The target is a solute-binding protein family 3/N-terminal domain-containing protein from Agarivorans.

Target sequence: MATLKASCLSASLALSLPAQGVELVFNTYLDPPYVIQDQRELAGVNIEVYELLKKHSNLDISIRLLPLKRAYLMALESPNNCVFAIERSQARESSFTWISPMYISRYAIYQPQQSFTPLSSVADLQQLKIGSYLGSGIGEYLESLGVEVDLAKTNLNSAKKLQRQRTQAWASDILSSAYVHYHYSLGIQKQGFDFYSSLRAIACNKDSDAGALQKLQTSLNQLQKSGKISKILASYEQQYQVDLGL

Starting nanobody (VHH) sequence: EVQLVESGGGVVQPGRSLRLSCAASGFTFSFYTMHWVRQAPGKGLEWIGNINGVGIKRYNPSLKSLVTISRDDSTNTLYLQMNSLRAEDTAIYYCARPRPGYGPNNPDGFDSWGKGTLVTVSS

All structures and binding effects described here are computed rather than measured.

## Variant 1: Val54Leu

Per the model, binding after Val54Leu in the binder's CDR2 (numbered sequentially along the chain) moves downward relative to the parent, here the starting design. Neither molecule is placed reliably on the target, so contacts cannot explain why the longer side chain fares worse.

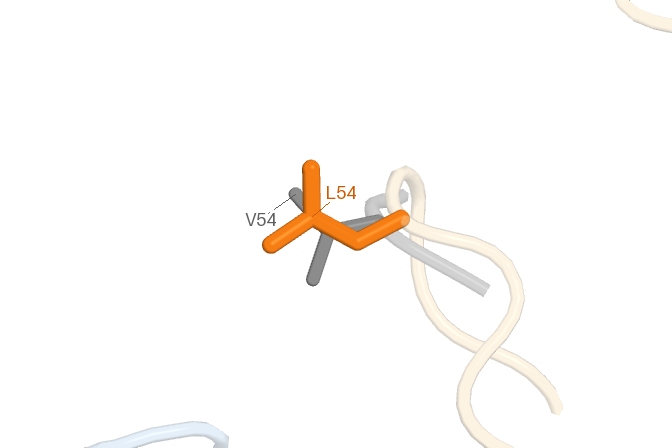
Val54Leu, with the old binder overlaid on the new pose, the old side chain gray and the new one orange; target residues, blue in close-ups, are too distant to be drawn. Throughout, dashed lines are the polar contacts of just the one model drawn; some don't hold up in repeat predictions, and the text doesn't count them.

## Variant 2: Arg58Asn + Gly103Arg

With Arg58Asn + Gly103Arg, predicted binding deteriorates. The pair removes a positive charge from CDR2 and adds one at a flexible CDR3 position. The binding mode remains uncertain, and neither mutation can be blamed individually.

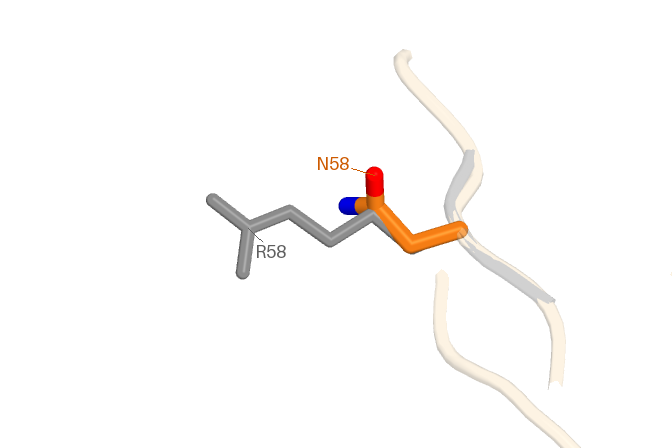
Arg58Asn, with the old binder overlaid on the new pose and no target residue near enough to show.

## Variant 3: Gly101Tyr

When Gly101Tyr is modeled, the complex is destabilized. A bulky aromatic residue in place of glycine may restrict the shapes available to CDR3, although there is no dependable pose against which to check this.

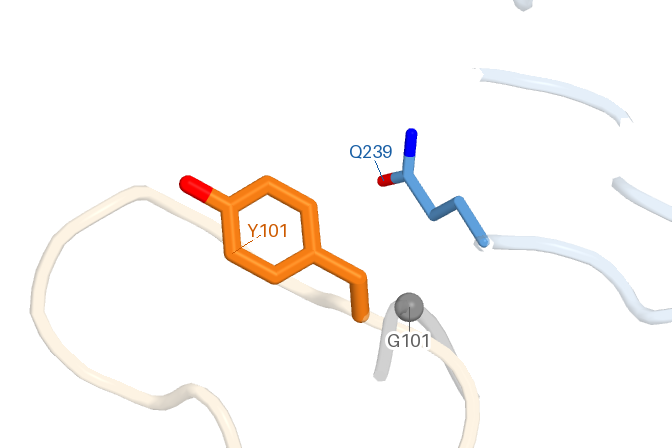
Gly101Tyr and target Gln239, with the old binder overlaid on the new pose.

## Variant 4: Gly53Glu + Asn106Lys

The computed binding call for Gly53Glu + Asn106Lys is a loss. CDR2 acquires a negative charge and CDR3 a positive one, but the binder's placement stays unresolved and the two effects cannot be separated.

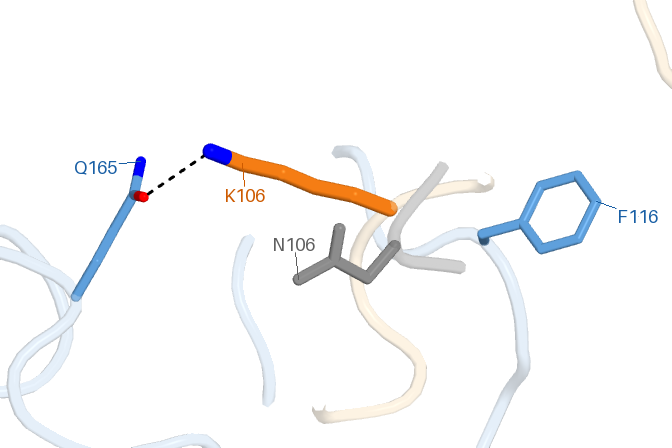
Asn106Lys and target Phe116 and Gln165, with the old binder overlaid on the new pose.

## Variant 5: Gly101Arg

The Gly101Arg variant loses predicted affinity. Again, no contacts can be trusted, but losses with both an aromatic and a charged residue suggest that this CDR3 position tolerates bulk poorly. The starting design remains the parent.

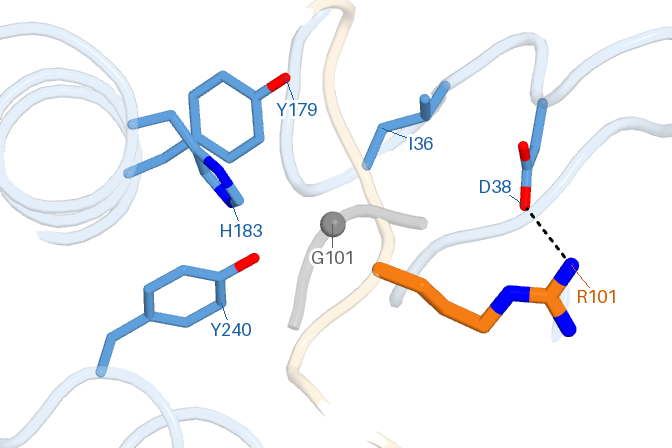
Gly101Arg with target Ile36, Asp38, Tyr179, His183 and Tyr240.

## Variant 6: Asn105Arg

After Asn105Arg, modeled binding moves sharply upward, and this variant becomes the parent. The previously unplaced binder now adopts a well-defined pose, in which Arg105 of CDR3 lies against target Glu41 and forms a salt bridge with it. Arginine offers reach and a positive charge that asparagine lacks, which plausibly helps anchor the loop at this acidic site.

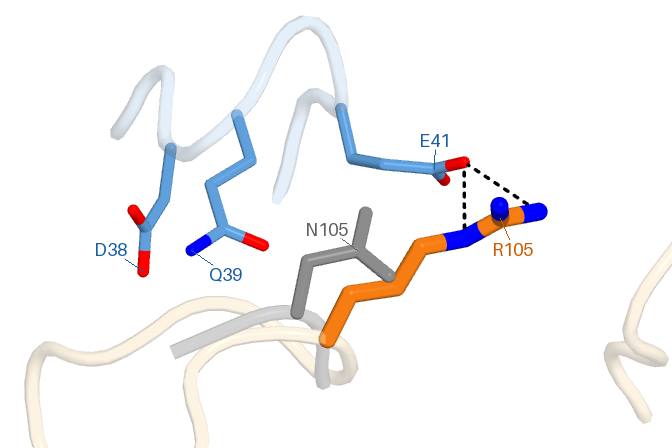
Asn105Arg with target Asp38, Gln39 and Glu41.

## Variant 7: Pro104Phe

With Pro104Phe, predicted binding deteriorates relative to the parent. Pro104 in CDR3 only grazes target Glu41, whereas phenylalanine rests against it and makes a backbone hydrogen bond to target Asp38. However, binder Gly103 and Asn106 both lose their hydrogen bonds to Asp38, a cost that appears to outweigh the new contacts.

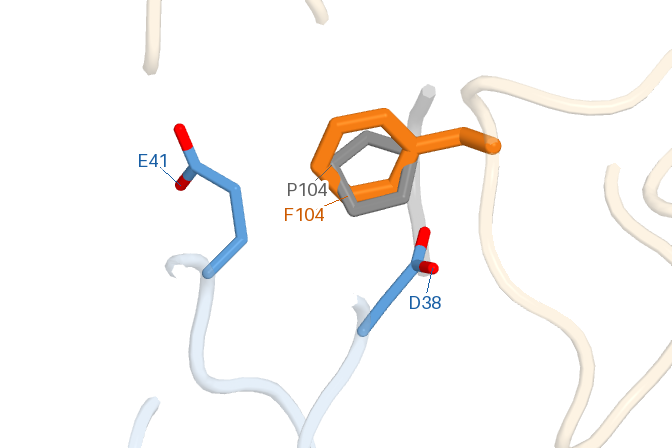
Pro104Phe with target Asp38 and Glu41.

## Variant 8: Pro100Ala

Pro100Ala destabilizes the modeled complex. Pro100 in CDR3 nestles against target Tyr182, Gln239 and Tyr240, and its backbone hydrogen-bonds to His183. Alanine keeps that bond and the Tyr240 contact but gives up the other two. The proline ring probably supplies both nonpolar surface and loop rigidity that a methyl group cannot match.

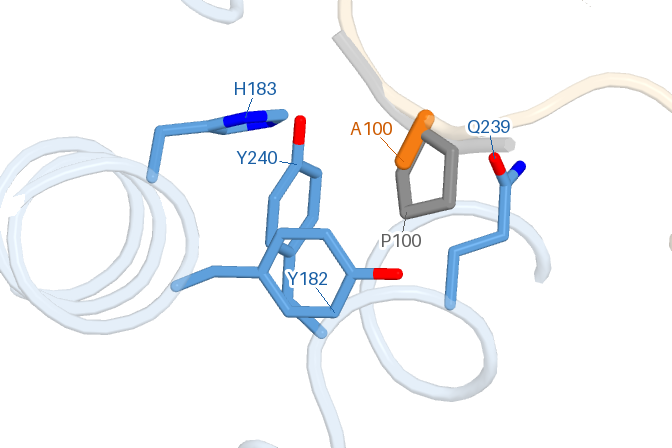
Pro100Ala with target Tyr182, His183, Gln239 and Tyr240.

## Variant 9: Gly53Val + Pro104Phe

The prediction for Gly53Val + Pro104Phe is a gain in binding, and both mutations pass into the new parent. In CDR2, Gly53 offers only a backbone hydrogen bond to target Lys231. Valine keeps it and adds packing against Lys231, Ile232 and Ser235 on a target helix.

Phe104 again bonds to target Asp38 through its backbone, while Gly103 and Asn106 lose their bonds to that residue. Because Pro104Phe alone is unfavorable in the same parent, the gain is attributable to valine, which likely fills space left empty by glycine.

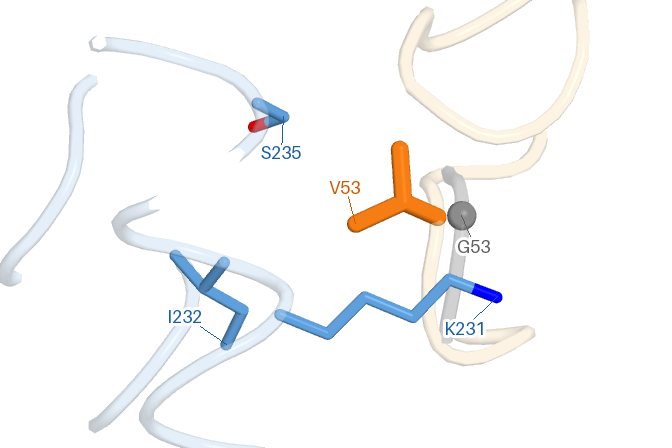
Gly53Val with target Lys231, Ile232 and Ser235.

## Variant 10: Arg58Lys

The Arg58Lys variant roughly keeps its predicted affinity and is not carried forward. Arg58 in CDR2 forms salt bridges with target Glu41 and Glu51 and a hydrogen bond to the Leu42 backbone. Lysine pairs with and lies against Glu51 alone, and binder Tyr32 loses its packing against target Gln238. A positive charge near Glu51 may therefore be the main requirement here.

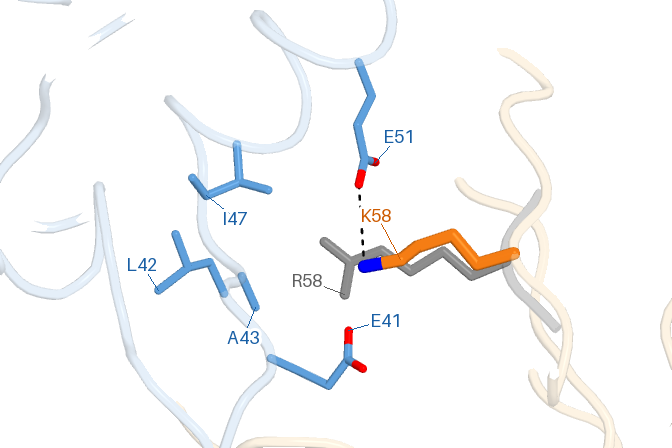
Arg58Lys with target Glu41, Leu42, Ala43, Ile47 and Glu51.

## Variant 11: Ser30Phe

Per the model, Ser30Phe moves binding neither appreciably up nor down, and the parent is retained. Both residues at this CDR1 position merely brush target Lys231, so the aromatic ring seems to find little to cover. Neighboring binder Phe31 gains a backbone hydrogen bond to target Ser235, without evident benefit.

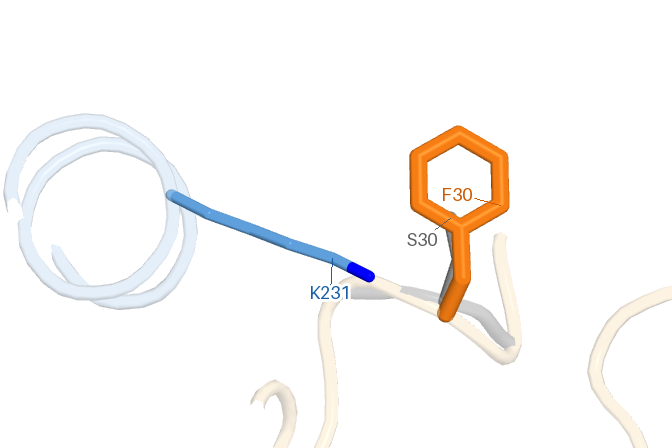
Ser30Phe with target Lys231.

## Variant 12: Phe104His

With Phe104His, predicted binding improves, and the variant becomes the parent. Phenylalanine's backbone bond to target Asp38 gives way to close contact with Glu41, which histidine hydrogen-bonds through both backbone and side chain. Binder Gly103 and Asn106 recover their bonds to Asp38, and Phe31 gains packing against target Lys231.

The Arg105 salt bridge to Glu41 is lost, as is the backbone bond from binder Gly101 to target Tyr240. On balance, a ring that can donate hydrogen bonds appears to suit this acidic patch better than a nonpolar one.

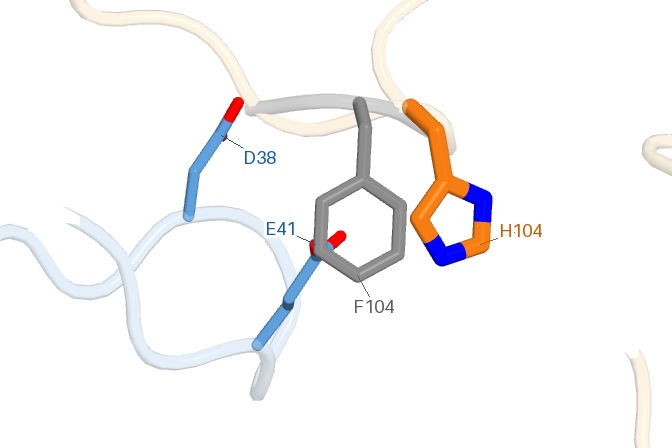
Phe104His with target Asp38 and Glu41.

## Variant 13: Gly101Thr

When Gly101Thr is modeled, the complex is destabilized. Glycine lightly contacts target Ile36, Tyr179, His183 and Tyr240, and threonine only skims three of these. Further along CDR3, Arg105 regains its salt bridge to target Glu41, but His104 loses its backbone bond and packing there, and Gly103 releases Asp38. As may also hold for tyrosine and arginine, an added side chain seems to disturb the loop's shape.

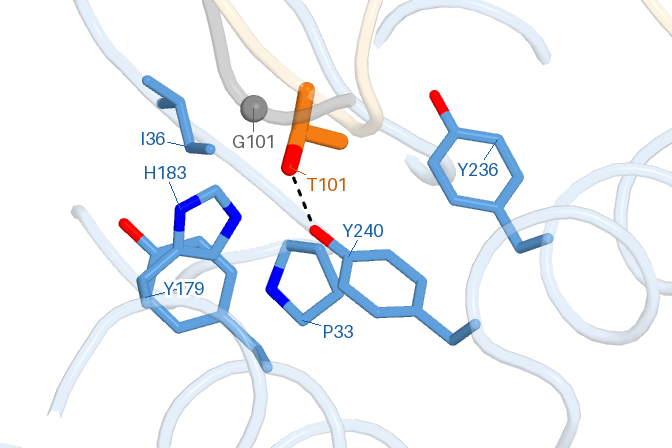
Gly101Thr with target Pro33, Ile36, Tyr179, His183, Tyr236 and Tyr240.

## Variant 14: Val53Tyr + Pro100Gln

The computed binding call for Val53Tyr + Pro100Gln is a large loss, and the binder can no longer be placed with confidence. The pair alters two packing sites, that of Val53 around target Ile232 and that of Pro100 by target Tyr182 and Tyr240. Tyrosine may be too large for the first and glutamine too flexible and polar for the second, but neither is tested alone.

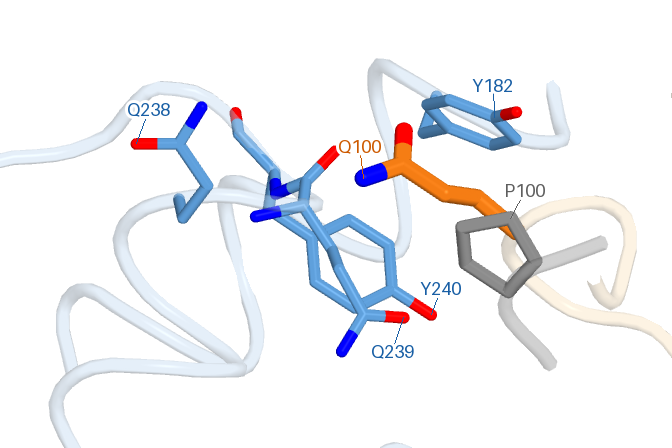
Pro100Gln and target Tyr182, Gln238, Gln239 and Tyr240, with the variant overlaid on the parent's pose.

## Variant 15: Thr33Lys + Asn106Tyr

The Thr33Lys + Asn106Tyr variant loses much of its predicted affinity. In CDR1, lysine makes only marginal contact with target Glu48, as threonine does, and forms no salt bridge. In CDR3, tyrosine replaces the hydrogen bond from Asn106 to target Asp38 with a glancing contact.

Binder Gly103 and His104 lose their backbone bonds to Asp38 and Glu41, and Phe31 leaves target Lys231, although Gly101 regains its bond to Tyr240. Disruption of the CDR3 polar network is a plausible cause, but each mutation's share is unknown.

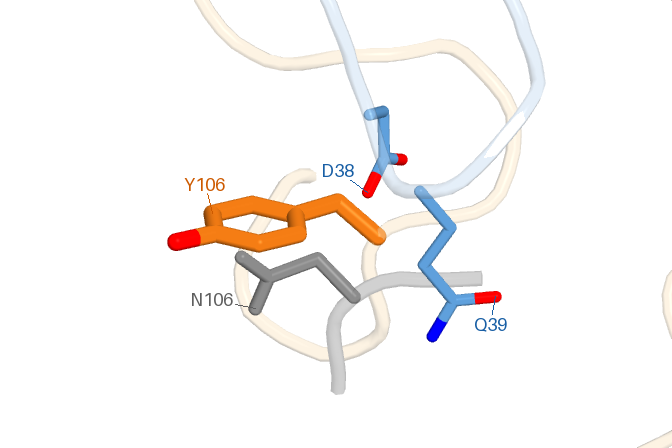
Asn106Tyr with target Asp38 and Gln39.

## Resulting design and target preferences

The best design is variant 12, which carries Gly53Val + Pro104His + Asn105Arg relative to the start. It is predicted to bind far better than the starting design, with a confidently modeled interface.

Final sequence: EVQLVESGGGVVQPGRSLRLSCAASGFTFSFYTMHWVRQAPGKGLEWIGNINVVGIKRYNPSLKSLVTISRDDSTNTLYLQMNSLRAEDTAIYYCARPRPGYGHRNPDGFDSWGKGTLVTVSS

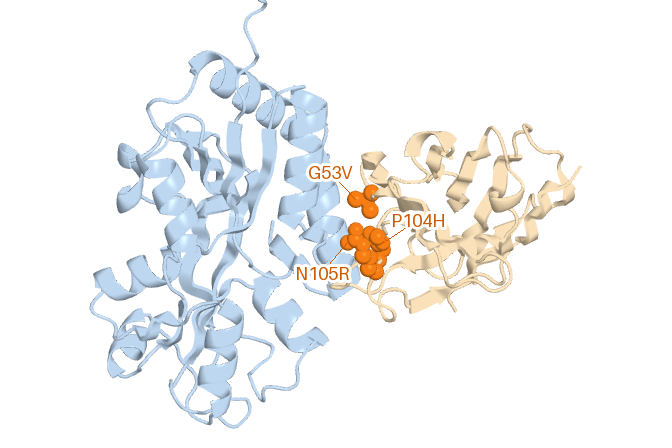
The whole final complex, with the target pale blue, the binder pale orange and the side chains that differ from the start as orange spheres.

The predictions favor hydrogen-bond donors and positive charge opposite the target's acidic residues. Binder Gly103 and Asn106 engage target Asp38, His104 engages Glu41, and Arg105 ends up against Gln39, bonded to its backbone. In CDR2, Asn52 bonds to target Glu48, while Arg58 pairs with Glu41 and Glu51, with lysine serving about as well.

Against the target's helices, the predictions favor closely fitting nonpolar side chains. Binder Val53 and Val54 cover the surface around target Lys231 and Ile232, Ile56 meets Glu51, Leu52 and Lys55, and Pro100 sits against Tyr182, Gln239 and Tyr240. Binder Phe31, Tyr32 and Tyr102 add aromatic packing near target Ser235, Gln239 and His183, respectively.

The predictions disfavor replacing Pro100 or Gly101 and placing phenylalanine at position 104, and they do not reward an aromatic ring at position 30. Leucine at 54 and long or bulky residues at 53 and 106 also look unfavorable, though that evidence comes from uncertain poses or paired mutations.